Q: What surface does this nanobody cover on its target, a carrier domain-containing protein from Xenorhabdus?

Target: MENNIQAKILTIWEEVIGSSNVEPSALFLEQGANSLHLIKLASLVSKAFNIHVSSVDVFTAGNVQKLVEQLTNKHTQ

Starting nanobody: QVQLQESGGGLVQAGGSLRLSCAASRSIYGIASLNWYRQPPGMQRELVATIWSDGSTHYADSVKGRFTISRDRARNTVYLQMNSLKPEDTGVYYCNAIELDPRGDGIYFYWGQGTQVTVSS

Predicted starting complex, target first:
């Protein structure tokens, strides 16, 4: 289940940043992300999963792997 | 707004060391991350190192073990210690601060003007 979520989010991110074969653990910033990229990822992930994800949540996560972990965490942060 | 001013760049022989400094125009307390980027000649700007607000760090693979990012909150300054320098480290080094909007969903990038580092063989 978590792998399916990660694969979906990774596909979205690859389209946003314009790269392929991105490692889930690679930092967004290391891939050349700017604020617009992070906003777009947040918006598209929110839409894809019918949830609220802010661009601050995306930035704080730092990479796809951590974003997936945060989205699947059921405990209050 | 944050104004950033880099210093400490210059010409150095391969194997040498340099320490870059970046002075911020206001307190860096509460800044989400402080970063160093570099732009090698004819290439795209790339992330070198990050220090997050909690003090944790990240380094590009090409500089791990040779470069150390640090900060001095009392002096509102972030540093990049560069050891075992290689010709491939040549480029313009940029200080970057990323601030989060506490009321909204805003992410703001602030950049210095850059400092040249040239590593001769």
């Amino acid at each position: 289940m978590e792998n399916n979520i990660q694969a979906k989010i990774l596909t979205i991110w690859e389209e946003v940043i314009g790269s392929s074969n991105v490692e889930p653990s690679a930092l967004f910033l290391e891939q050349g992300a700017n604020s617009l990229h992070l906003i777009k990822l947040a918006s598209l992930v929110s839409k894809a999963f019918n949830i609220h994800v802010s661009s601050v949540d995306v930035f704080t996560a730092g990479n796809v792997q951590k974003l997936v972990e945060q989205l699947t965490n059921k405990h209050t942060q | 707004q944050v104004q950033l001013q880099e210093s400490g760049g210059g010409l150095v022989q391969a194997g040498g060391s340099l320490r870059l400094s970046c002075a911020a125009s206001r307190s860096i307390y509460g800044i989400a991350s402080l970063n160093w980027y570099r732009q090698p000649p004819g290439m795209q700007r790339e992330l070198v190192a990050t220090i997050w607000s909690d003090g944790s760090t990240h380094y590009a693979d090409s500089v791990k073990g040779r470069f150390t990012i640090s900060r001095d909150r009392a002096r509102n300054t972030v540093y990049l210690q560069m050891n075992s320098l290689k010709p491939e480290d040549t480029g313009v080094y940029y200080c970057n601060a990323i601030e989060l909007d506490p009321r909204g969903d805003g992410i703001y990038f602030y950049w210095g003007q850059g400092t040249q580092v040239t590593v001769s063989s």

A: It covers a mostly helical patch, where hydrophobic L27, L29, L38, V56 and F59 lie among polar E30, N34, S35, S54 and S55. Numbering is sequential along each chain, with no antibody scheme. All structures and binding changes here are computed, not measured. Each design mutates the template, meaning the best nanobody so far.

Q: What happens with N35Y and Y59K?

A: The design ranks far worse. In the template, N35 in CDR1 grazes target L29, and Y59 in CDR2 grazes target E30. The variant cannot be placed reliably, so its contacts are unknown, and such light original contacts do not explain the drop.

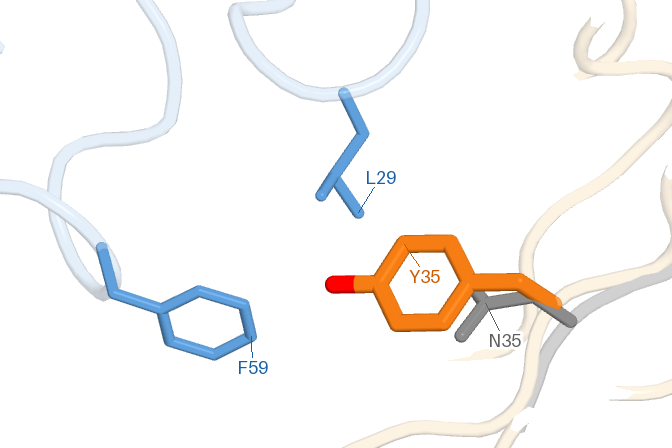
N35Y is overlaid on the template's pose near target L29 and F59, with the old side chain gray, the new one orange and target residues blue. Dashes in these pictures mark polar contacts in a single prediction; the text goes by what most predictions agree on, which may be fewer bonds.

Q: And N35D with L100Y?

A: This pair is predicted to diminish binding greatly. L100 in CDR3 normally rests against target V56 and F59. No dependable pose emerges, but tyrosine may be too bulky there, or aspartate may bring an unwelcome charge near target L29.

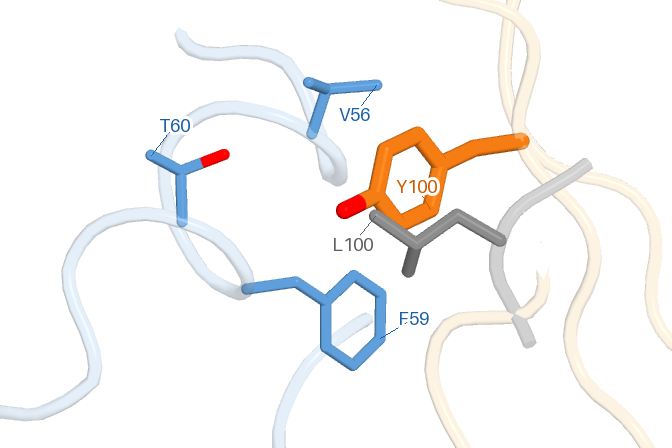
L100Y is shown with target V56, F59 and T60.

Q: How do Y59R and F109Y fare?

A: They are inferior by the score. F109 in CDR3 lies against target L29, N34 and S35, where an added hydroxyl may not fit. Arginine could in principle attract target E30, but the pose is too uncertain to show that.

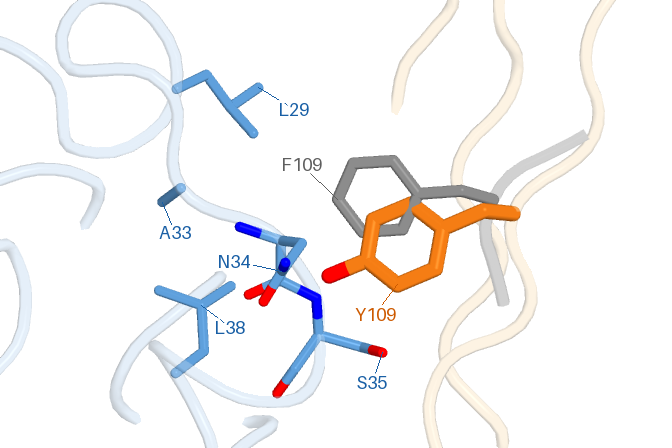
F109Y is overlaid near target L29, N34 and S35.

Q: What about W52Y with F109H?

A: That ranks worse, with no clear placement. W52 in CDR2 meets target F59 in the template. Both mutations substitute smaller, more polar rings, which may cover target F59 and L29 less well.

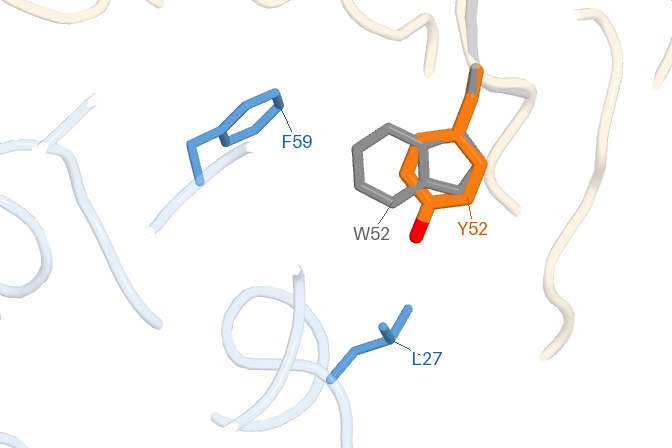
W52Y is overlaid beside target L27 and F59.

Q: What do D105G and I107M do?

A: They are predicted to diminish binding sharply. D105 in CDR3 sits against target S54 and S55, hydrogen bonding to S55 and to the backbone of S55 and V56. Nearby, binder I107 contacts target L38 and S55. The new contacts are unresolved, but glycine has no side chain to accept hydrogen bonds and may also loosen the loop.

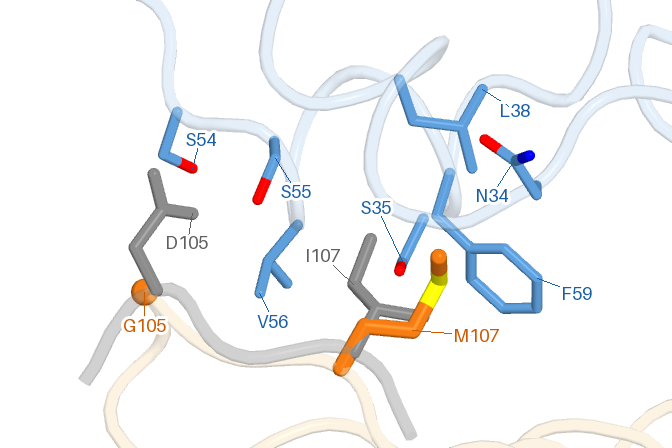
D105G and I107M are overlaid near target L38, S54, S55 and V56.

Q: Suppose the mutations are G104R and I107L?

A: The result ranks worse and lacks a trustworthy pose. G104 in CDR3 only brushes target V56. Arginine could restrict the loop, or leucine's different branching could fit target L38 and S55 less well. The pair cannot separate these possibilities.

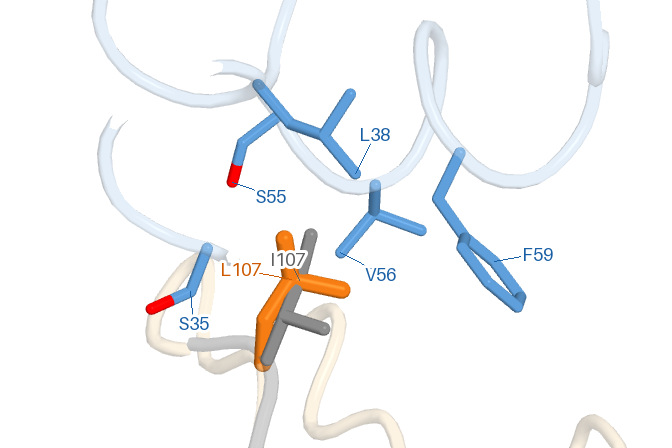
I107L appears with target S35, L38 and S55.

Q: How about A32I and D105E?

A: By the score, they are far inferior. A32 in CDR1 nestles against target F59, perhaps leaving little room for isoleucine. Glutamate keeps the charge of binder D105, but its extra carbon could misalign the hydrogen bonds. No reliable pose is available to check either idea.

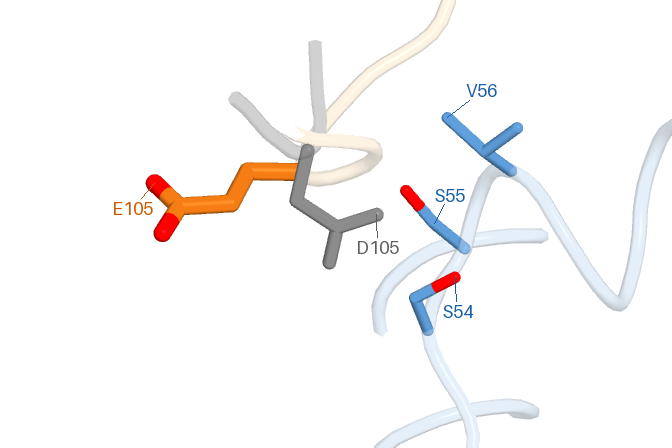
D105E is overlaid beside target S54, S55 and V56.

Q: And L100I together with F109Y?

A: This design ranks worse, and its placement is uncertain. Isoleucine branches closer to the backbone than leucine, which may spoil the fit against target V56 and F59. F109Y again adds a hydroxyl near target L29, N34 and S35, though its own share is unknown.

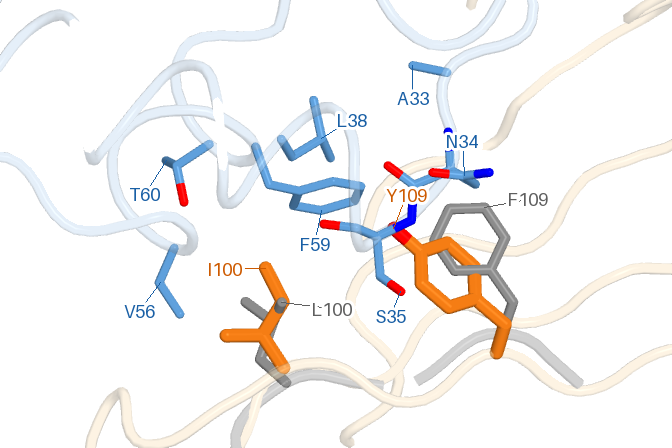
L100I and F109Y are overlaid near target N34, S35, V56 and F59.

Q: What if L100I comes with I107E?

A: Binding is predicted to diminish. Besides reshaping binder position 100, this puts a charge where isoleucine meets target L38. Burying a carboxylate against leucine is generally costly, although the variant's own contacts cannot be established.

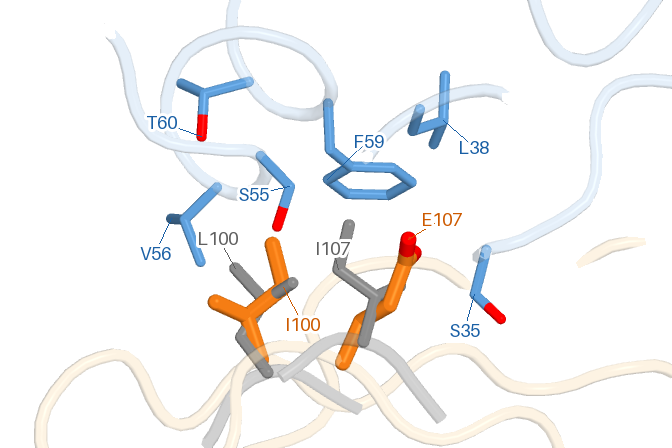
I107E and L100I are overlaid near target L38, S55, V56 and F59.

Q: What comes of L100V and I107V?

A: The double valine is inferior by the score, with no settled pose. Both side chains stay hydrophobic but lose a carbon, so they may fall short of target V56, F59 and L38.

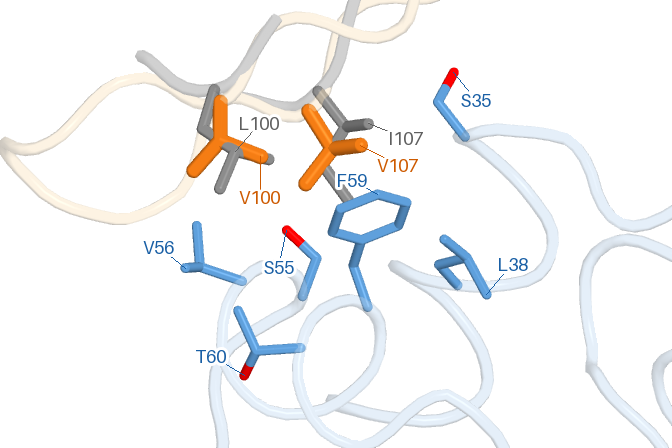
I107V and L100V are shown with target L38, S55, V56 and F59.

Q: And L100V with D105W?

A: It ranks far worse. Tryptophan replaces the small hydrogen-bond acceptor at target S55 and V56 with a large ring system, and no credible pose results. The previous design shares L100V and falls less, which suggests that binder D105 matters.

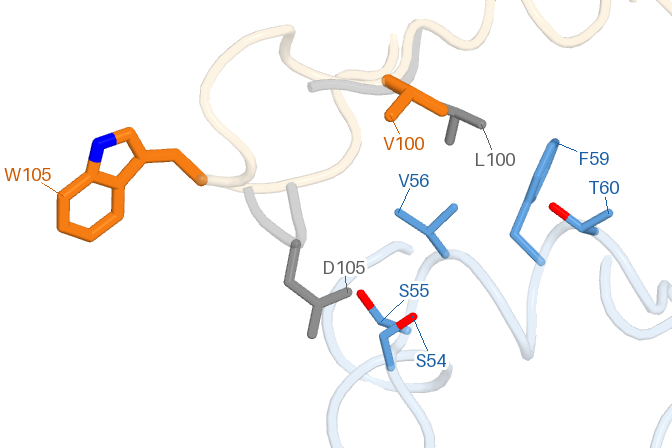
D105W and L100V are overlaid near target S54, S55, V56 and F59.

Q: Where do L100P and I107A land?

A: They are predicted to diminish binding markedly, so the starting nanobody is still the template. The new geometry is uncertain, but proline may bend CDR3 away from target V56 and F59, while alanine removes most of the side chain that meets target L38.

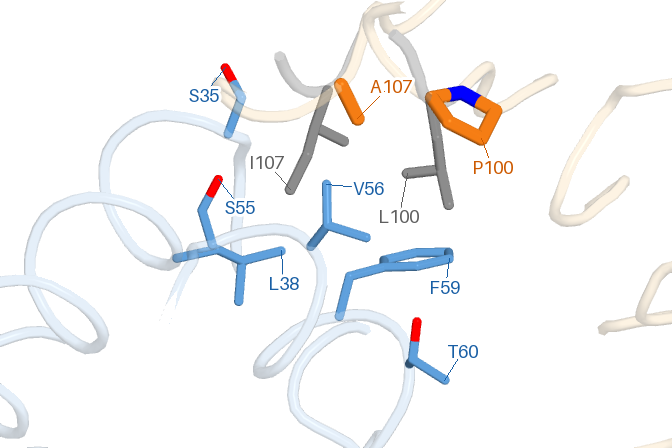
I107A and L100P are overlaid near target L38, S55, V56 and F59.

Q: What about P102I and G106V?

A: This pair is predicted to boost binding, and the design becomes the template. In CDR3, P102 has no consistent target contact, whereas I102 grazes target V56. Binder position 106 brushes V56 both before and after. D105 loses its own backbone hydrogen bond to target S55 but keeps its other bonds. Extra hydrophobic surface near V56 may help, though these faint contacts hardly explain the gain, and neither mutation can be credited alone.

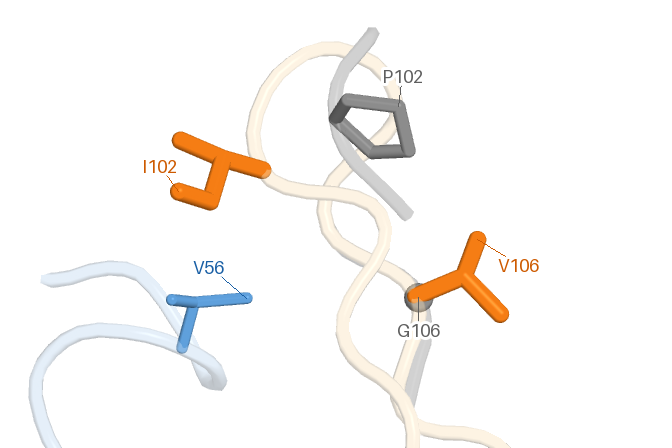
G106V and P102I are shown with target V56.

Q: On that template, how do I98N and D101W do?

A: They rank far worse, without a dependable pose. In CDR3, I98 lies against target L29 and F59, while D101 only skims target V56. Polar asparagine probably suits that hydrophobic pair poorly, and tryptophan might also disturb the loop.

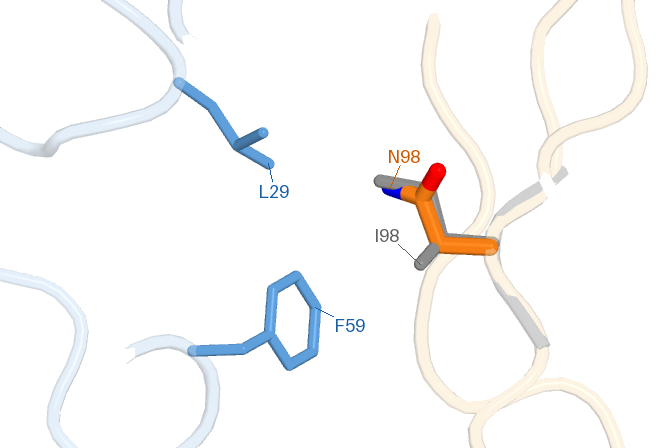
I98N is overlaid beside target L29 and F59.

Q: What is the result of Y29D and G104R?

A: The design is far superior by the score and becomes the template, keeping P102I and G106V. Neither binder position 29 in CDR1 nor 104 in CDR3 makes a consistent target contact before or after, so contacts do not explain the gain. Loop shape or longer-range electrostatics might contribute. G104R also appears in the inferior design with I107L, so its partner mutation or the changed template seems to matter.

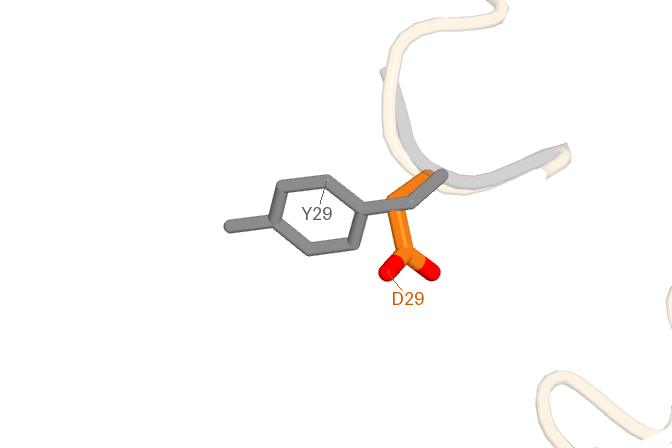
Y29D is shown with no target residue close enough to draw.

Q: And S33I with I98Y?

A: Binding is predicted to diminish steeply. S33 in CDR1 lightly touches target L29 and F59, the same pair that binder I98 rests on. Enlarging both side chains may overcrowd that spot, though the variant cannot be positioned with confidence.

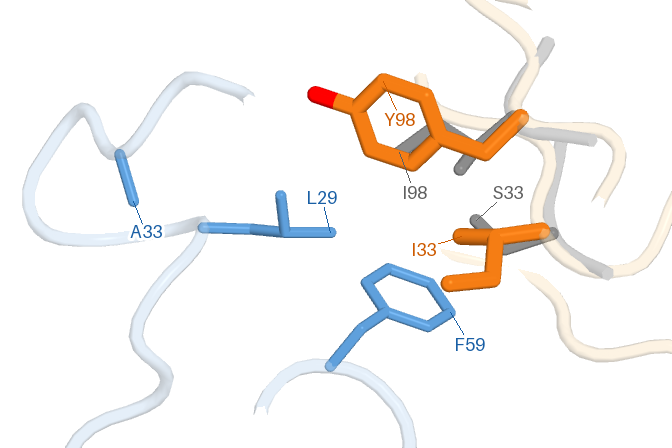
I98Y and S33I are overlaid near target L29, A33 and F59.

Q: How do D105H and F109V compare with the template?

A: They are far inferior by the score, and the pose is unresolved. Histidine is unlikely to reproduce aspartate's hydrogen bonds to target S55 and V56, while valine offers much less surface than phenylalanine to target L29, N34 and S35.

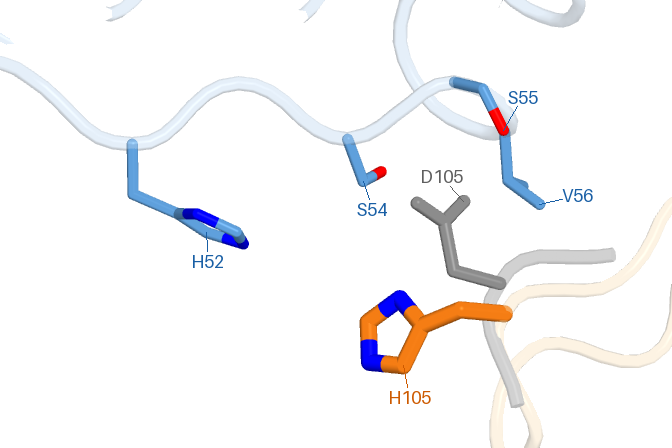
D105H is overlaid near target H52, S54, S55 and V56.

Q: What about S33Y and L100F?

A: That design ranks far worse. In this template L100 leans on target F59, and binder S33 skims target L29 and F59. Two added aromatic rings may crowd F59, although there is no reliable pose to confirm it.

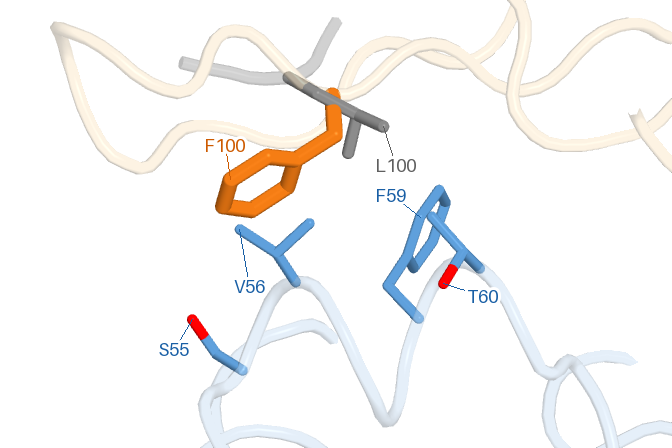
L100F appears with target S55, V56, F59 and T60.

Q: Which design is best overall?

A: The one carrying Y29D, P102I, G104R and G106V. It ranks far better than the start, and its predicted interface is moderately confident.

Its sequence: QVQLQESGGGLVQAGGSLRLSCAASRSIDGIASLNWYRQPPGMQRELVATIWSDGSTHYADSVKGRFTISRDRARNTVYLQMNSLKPEDTGVYYCNAIELDIRRDVIYFYWGQGTQVTVSS

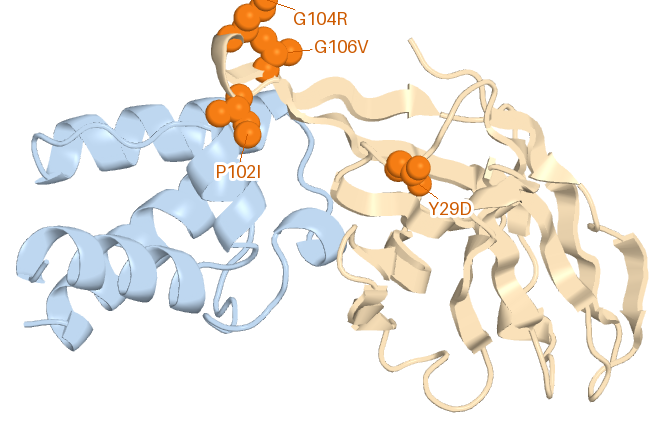
The whole final complex shows the target in pale blue and the binder in pale orange, with side chains that differ from the start as orange spheres.

Q: So what does this target want from a binder?

A: The predictions favor keeping a closely fitted hydrophobic center: binder A32, I98 and L100 on target F59, I98 and F109 on target L29, and I107 on target L38. They also favor aspartate at binder position 105, hydrogen bonding to target S55 and V56, since every design replacing it ranks far worse. In the best design, framework L47 also meets target L29 and E30, binder W52 and H58 lie against target L27, and H58 hydrogen bonds to target E30.

Because mutations come in pairs, lessons about single positions are inferences. Still, the predictions disfavor enlarging, shortening, rebranching or adding polarity to the central hydrophobic side chains. They favor preserving those and varying loop positions with little or no target contact, though designs that alter the lightly touching binder residues S33, N35, Y59 or D101 all rank worse.